User: The target is a Burkholderiales protein containing a regulator of ribonuclease activity B domain: MTVQAQSPVPREQLEQMFANITKQTKWDMSRPMLWGYFFTNKSRPPLEAAAKELSAQGYKVVNIYLSDKDKPNAPDLWWLHVERVEAHSVESLHSRNTELAAFAKRSRLGAYDGMDVGPVAAVNK

My starting nanobody is: QVQLQESGGGLVQAGGSLRLTCALSERTSSIRVMGWFRQPPGKEREFVASLRWKGRVTHYTDSVKGRFTISRDNAENTLYLQMNSLKTEDTAVYYCAAEKDFYSSLLANADYWGQGTQVTVSS

Structure prediction before any mutation:
């Protein structure tokens, strides 16, 4: 039986994240926010292919870049950063994380690394 | 195990500047987000700023935007908070925090905390 790809963030941690954001900021999480989504791979070309697919689905590609190394001899790790302005609930974010984890698996990327959130920036694109 | 140590606090006049430093005891690939919280006298600890460790994406609480800048130095394994245009309301103990293995940029579930450094802004 094939198991669906799992979100890297448990639902309970998303519940805690939303509660803490509400307590610690004045952001209105019910409104569109700037959501970032991150993927990793040991090489760049699969991330370039994934970026094209995500762009066709309405994500804005922010960057593909080499990670800073924690140690001088650490292996290369590449990042893909995409973003979308949208509203999320805990439920919709959990579903999105699950979808993006499945996408990373189908695309044979190293990982879907999760998401972040911030207020919508004035600059478009 | 990651250890965090803050320094750079002190007494400063309103309108002045301070730079806080948080030293990590070791490099680790498991750290996802680092940042700063503060606890004003008699209040709960509150979020100030965060930095996604590998991606350099930053977030700030509204009251410090444009005045505070979070940054890091890869070579020195160090997190900074540059605080400009300080106000008496910025008086607090400032804590460095780090979150591992969790994919959030707001330190909502931070795993490691420093001991804190006092910042006092006098009028």
């Amino acid at each position: 039986m094939t198991v669906q790809a799992q979100s890297p963030v448990p639902r309970e941690q998303l519940e805690q994240m939303f509660a803490n954001i509400t307590k610690q900021t004045k952001w209105d999480m019910s409104r569109p926010m700037l959501w970032g989504y991150f993927f990793t791979n040991k090489s760049r070309p699969p991330l370039e292919a994934a970026a094209k697919e995500l762009s066709a689905q309405g994500y804005k590609v922010v960057n593909i870049y080499l990670s800073d190394k924690d140690k001088p001899n650490a292996p290369d790790l590449w990042w893909l950063h995409v973003e979308r302005v949208e509203a999320h609930s805990v439920e919709s974010l959990h579903s999105r994380n699950t979808e993006l984890a499945a996408f990373a698996k189908r695309s044979r990327l190293g990982a879907y690394d999760g998401m972040d959130v911030g207020p919508v920036a004035a600059v478009n694109k | 195990q990651v250890q965090l140590q803050e320094s750079g606090g002190g007494l400063v006049q309103a309108g002045g500047s301070l730079r806080l430093t948080c030293a990590l005891s070791e490099r680790t690939s498991s750290i996802r987000v680092m940042g700063w919280f503060r606890q004003p006298p008699g209040k709960e600890r509150e979020f100030v700023a965060s930095l996604r460790w590998k991606g350099r994406v930053t977030h700030y609480t509204d009251s410090v935007k444009g005045r505070f800048t979070i940054s890091r130095d890869n070579a020195e394994n160090t997190l900074y908070l540059q605080m400009n245009s300080l106000k008496t309301e910025d008086t607090a103990v400032y804590y460095c925090a780090a979150e591992k293995d969790f994919y959030s940029s707001l330190l909502a579930n931070a795993d490691y905390w420093g001991q804190g450094t006092q910042v006092t802004v006098s009028s």

How does it sit?

Reply: Numbering each chain sequentially, the binder's CDR1 and CDR2 loops meet acidic patches: R32 and R52 pair with target D113, K54 with target D70, and R56 with target D68. In CDR3, L106 rests against target I21, W27 and V117. All structures and effects here are computational predictions for the interface, not measurements.

User: Does R32W/S105N make the binder stickier? R32 has that salt bridge, and CDR3's S105 lies against target D116.

Reply: No, it is predicted to be less sticky, and no reliable pose emerges. Losing the charge pair may contribute.

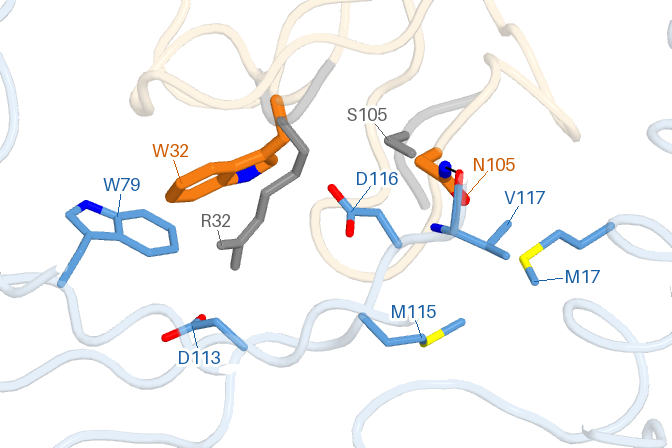
R32W/S105N near target D113 and D116, with old side chains gray, new ones orange and target residues blue. Here and below, any dashes link polar atoms that lie close in one sampled model; the text goes by what most predictions agree on, which may be fewer bonds.

User: Does G55Q/S105F bind more tightly or more loosely than the start? CDR2's G55 grazes target Y65, and S105 meets target D116.

Reply: Far more loosely, by prediction, so the start stays. The pose is uncertain, but these small residues may sit where bulk cannot fit.

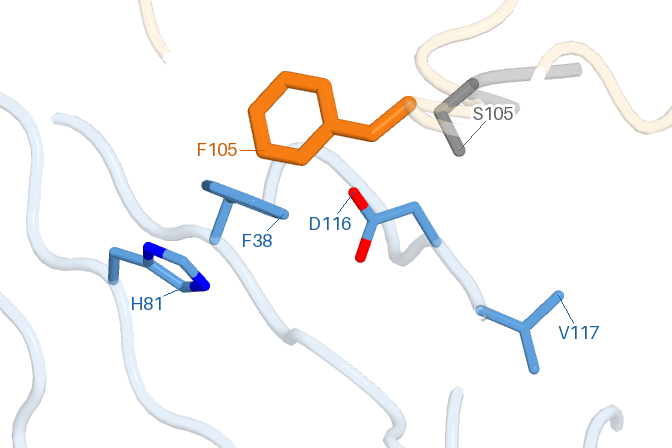
S105F near target F38, H81 and D116.

User: Is binding gained or reduced with R56P/D101R? R56 pairs with target D68, while CDR3's D101 has no stable contact.

Reply: Predicted binding is gained, making this the running best. P56 packs against target Y65, R101 brushes target Q13, and V57 picks up target H81, though H59 loses contacts. Proline against an aromatic ring may suit this spot better than the salt bridge, but either replacement could be responsible.

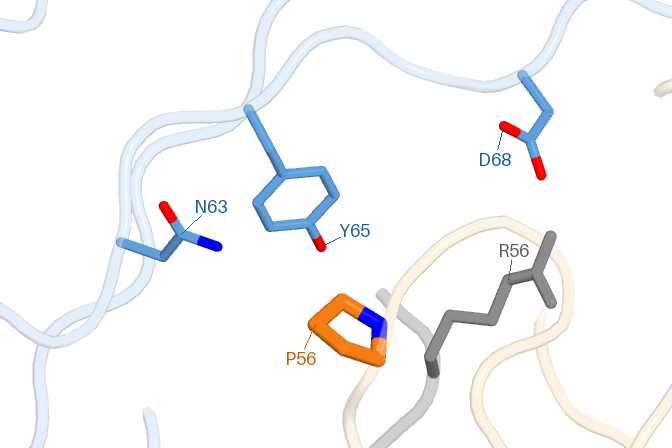
R56P near target N63, Y65 and D68.

User: Does adding R52H/L106I make it stickier? R52 touches target F38 and W79 and pairs with D113; binder L106 now lacks a steady contact.

Reply: Yes, stickier in the model, and both carry forward. H52 keeps target F38 and hydrogen-bonds to target D116, while I106 nestles against target I21 and W27. The compact polar ring and branched hydrophobic side chain may each fit more snugly.

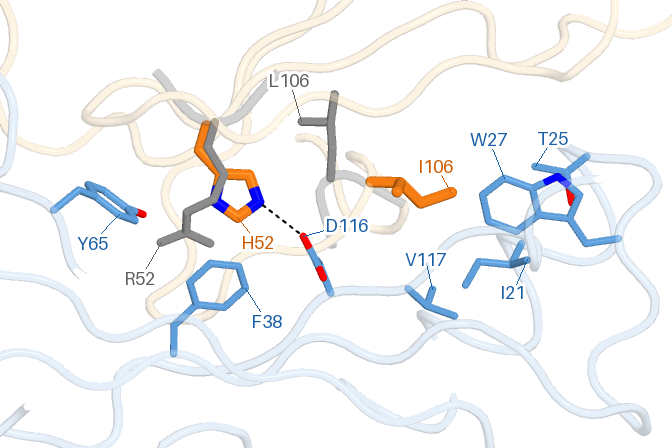
R52H/L106I with target I21, W27, F38 and D116.

User: Is S29N/G55H/R101S/I106Q tighter or looser than the running best? CDR1's S29 skims target D70, and G55 skims target Y65 and D68. R101 hydrogen-bonds to target Q13, and I106 contacts target I21 and W27.

Reply: Much looser, as computed, with no dependable pose. Polar glutamine at a hydrophobic patch or crowding at position 55 could be the cause.

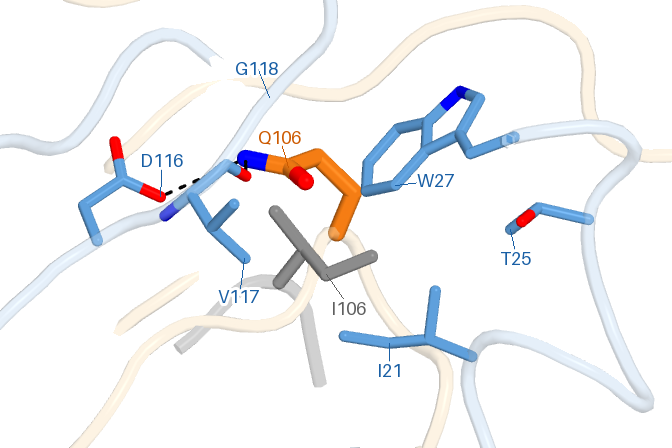
I106Q near target I21, T25 and W27.

User: Does F102Y/S104A gain or lose binding? In CDR3, F102 lightly touches target D113, and S104 shares a backbone hydrogen bond with target M115.

Reply: Neither; predicted binding is about unchanged, so the running best stays. Y102 lies along target P8, V9 and P10, and A104 meets target M17. The new packing may merely offset the lost bond.

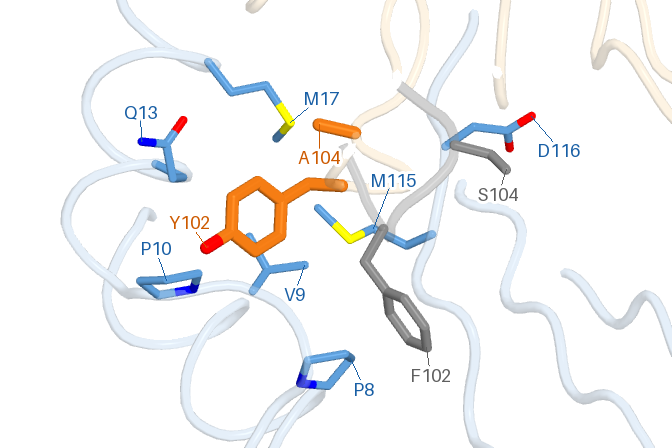
F102Y/S104A with target P8, V9, P10 and M17.

User: Is R32N/P56V stickier? R32 pairs with target D113, and P56 rests on target Y65.

Reply: No, it is expected to be less sticky. Neither new residue holds a steady contact, and H52 lets go of target F38 and D116. Those losses probably outweigh gains such as a hydrogen bond from S105 to target D116.

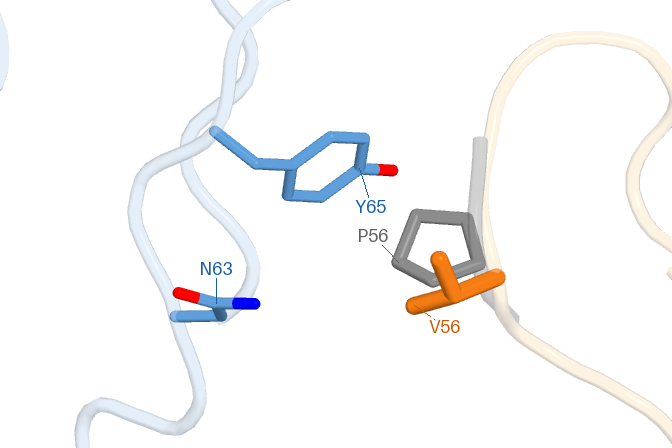
P56V near target N63 and Y65.

User: Does H52R/K54R/R101D/S105R hold more tightly or more loosely? H52 contacts target F38 and D116, and K54 holds target D70 and the D68 backbone. R101 bonds to target Q13, and S105 grazes target D116.

Reply: More loosely, the prediction says. R52 regains target D113, R54 keeps lysine's contacts, and R105 forms salt bridges with target E83 and D116. However, D101 has no stable partner, and framework F37 and F47 lose contacts with target Q24. Accommodating the long arginines may shift the binder.

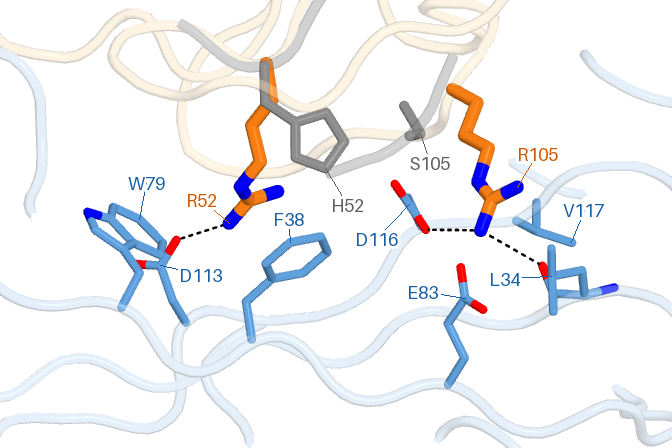
S105R and H52R near target E83, D113 and D116, with the old binder overlaid on the new pose.

User: Is binding gained or reduced with P56Y/Y103G/S105D/I106V? P56 meets target Y65, and CDR3's Y103 covers target V9, M17 and M115. S105 skims target D116, and I106 touches target I21 and W27.

Reply: Greatly reduced, by prediction. Y56 finds no steady partner. G103 and D105 make backbone bonds to target M115 and V117, and V106 contacts target Q24, T25 and W27. Lost packing and an acid near target D116 are plausible costs.

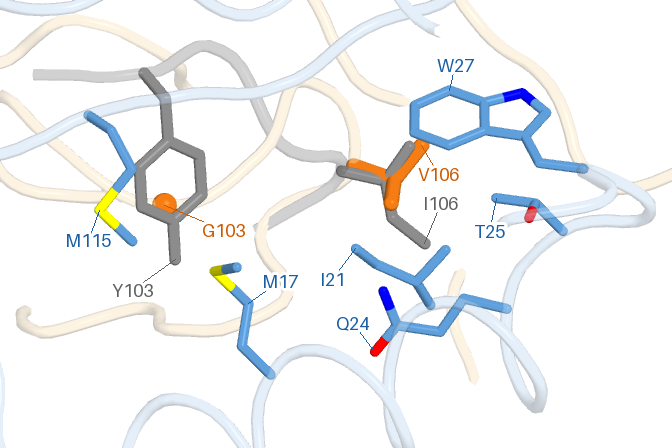
Y103G and I106V near target M17, W27 and M115, with the old binder overlaid on the new pose.

User: Does K54R/Y103E make it stickier? K54 holds target D68 and D70, and Y103 lies on target V9, M17 and M115.

Reply: No, it is modelled as about equally sticky and is not kept. R54 preserves lysine's contacts, E103 retains only target V9, and framework N74 gains a hydrogen bond to target D68. The tyrosine ring seems dispensable in this setting.

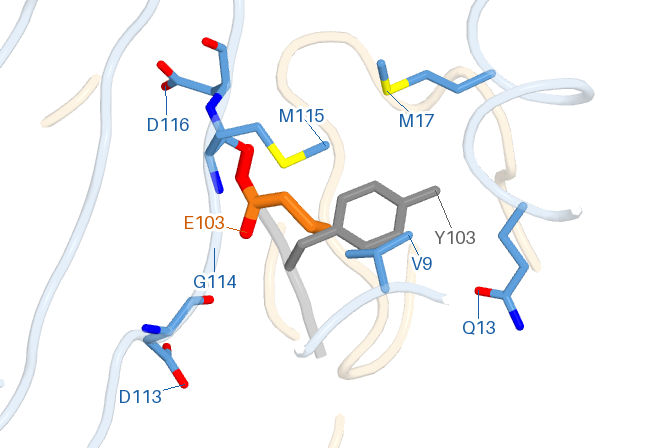
Y103E near target V9, M17 and M115.

User: Is I31L/K54R/S104N/N109E tighter or looser? CDR1's I31 has no stable contact, K54 holds target D68 and D70, and S104 bonds to target M115's backbone. CDR3's N109 touches target Q13, Q16 and N20.

Reply: Tighter in the prediction, so this becomes the running best. R54 keeps its bonds and adds packing against target D68 and D70. N104 meets target F38 and hydrogen-bonds to target D113's backbone. L31 still lacks a partner, E109 only brushes target N20, and I106 loses target I21 and W27, while F47 gains target W27. Closer fits at 54 and 104 may help, but this round isolates neither.

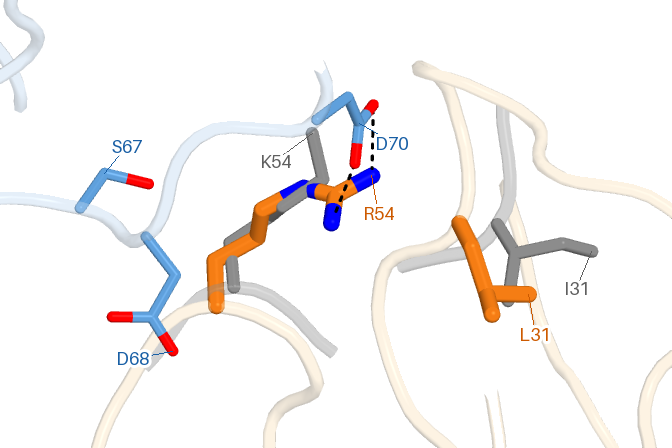
K54R and I31L, with target S67, D68 and D70.

User: Does S29R/P56L gain or lose binding? S29's backbone bonds to target D70, and P56 sits against target Y65.

Reply: Computed binding drops sharply. R29 forms a salt bridge with target D70, but L56 only skims target Y65 and D68. Proline's packing or loop rigidity may matter more than another charge pair.

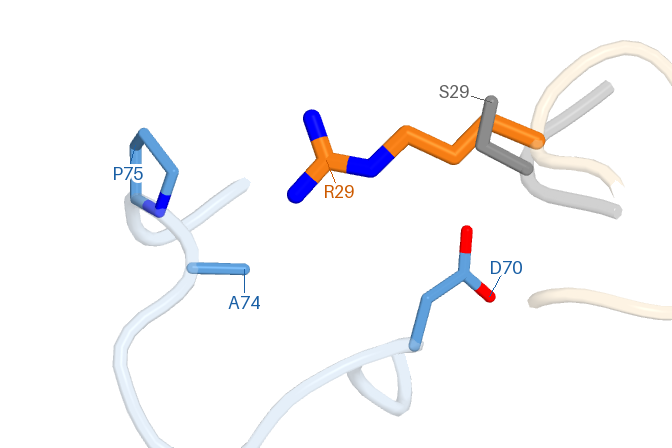
S29R near target D70, A74 and P75.

User: Is S29Y/R32F/R54N/S105T stickier? S29 bonds to target D70, R32 pairs with target D113, R54 grips target D68 and D70, and S105 touches target D116.

Reply: No, far less sticky, as modelled. Y29 leans on target D70 and K71, and T105 keeps target D116. F32 has no lasting contact, and N54 retains only the backbone bond to target D68. Removing positive charges that face acids is the likely cost.

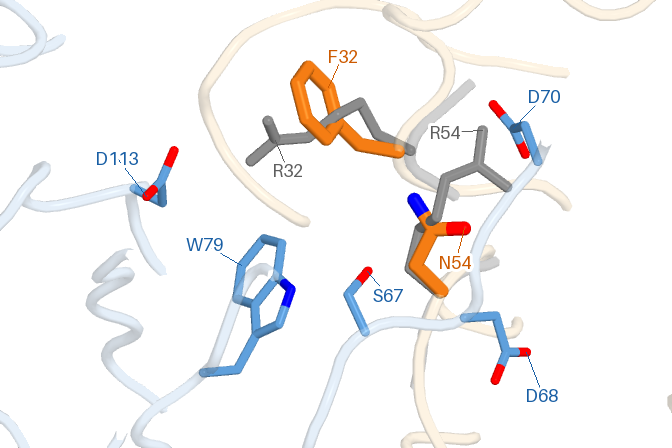
R54N and R32F with target D68, D70 and D113.

User: Does S30N/S105V bind more tightly or more loosely? CDR1's S30 has no steady partner, and S105 meets target D116.

Reply: More loosely, by prediction. Neither new residue makes a stable contact, and N104 loses its bond to target D113. Valine may suit the acidic surface less well than small, polar serine.

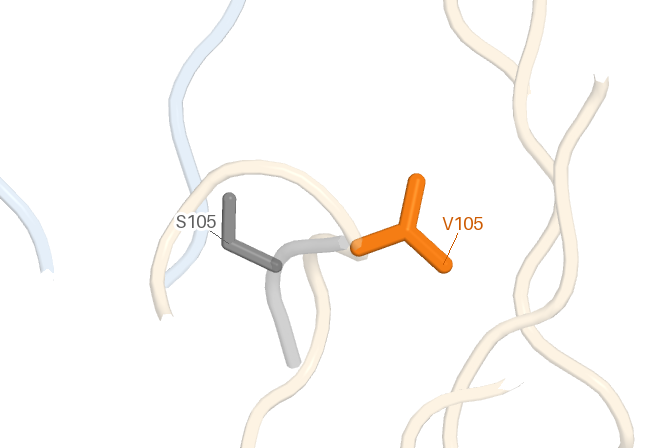
S105V, with the old binder overlaid on the new pose and no target residue near enough to draw.

User: Is binding gained or reduced with V57L/Y103R? CDR2's V57 contacts target F38 and H81, and Y103 contacts target V9 and Q13.

Reply: Predicted binding is much reduced. L57 only grazes target F38 and D116, R103 skims target Q13 and M115, and binder F47 and H59 lose packing. Longer side chains may unseat the surrounding interface.

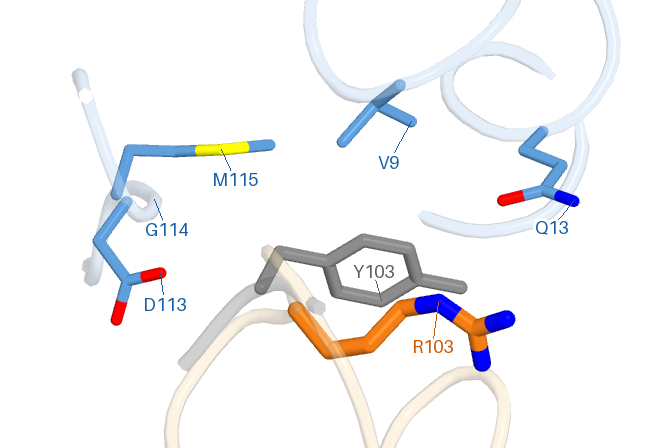
Y103R near target V9, Q13 and M115.

User: Does T28F/G55F/Y103E/E109H make it stickier? T28 in CDR1, G55 and E109 brush target D70, Y65 and N20 respectively, and Y103 rests on target V9 and Q13.

Reply: No, it is predicted to be far less sticky, with no trustworthy pose to explain why. Y103E is tolerated in an earlier round, so bulk at 55 is one suspect.

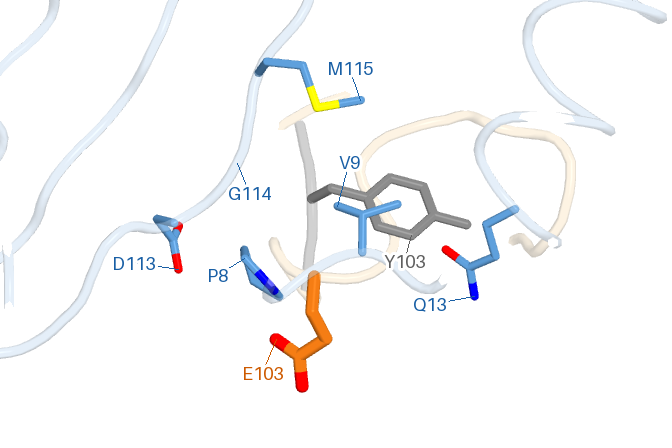
Y103E near target V9, Q13 and D113.

User: Which design is best overall?

Reply: The one carrying I31L/R52H/K54R/R56P/D101R/S104N/L106I/N109E, which has a confidently modelled interface and far better predicted binding than the start: QVQLQESGGGLVQAGGSLRLTCALSERTSSLRVMGWFRQPPGKEREFVASLHWRGPVTHYTDSVKGRFTISRDNAENTLYLQMNSLKTEDTAVYYCAAEKRFYNSILAEADYWGQGTQVTVSS

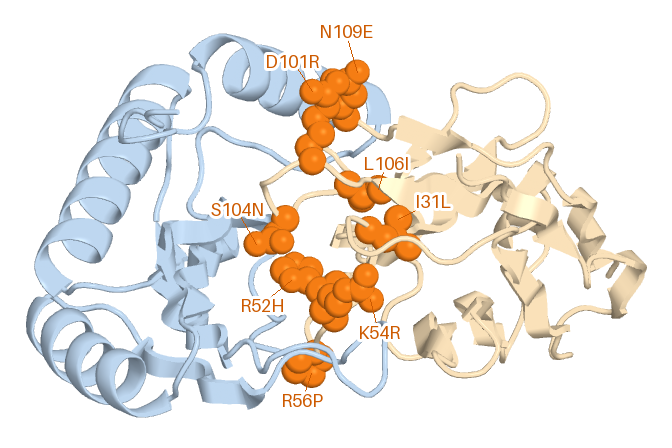
The final complex, with the target pale blue, the binder pale orange and side chains that differ from the start as orange spheres.

User: What does this target want from a binder?

Reply: The predictions favor positive residues at binder positions 32 and 54, facing target D113 and D70. Against the target's strands they favor compact side chains: P56 on target Y65, V57 on target F38 and H81, and polar H52, N104 and S105 around target F38, D113 and D116. Hydrophobic binder F47, L107 and A108 cover the target patch of M17, I21, T25 and W27.

They disfavor enlarging binder G55 or S105, replacing P56, or removing R32's charge, and extra salt bridges do not guarantee a gain. Every round combines replacements, so these single-position preferences remain inferences.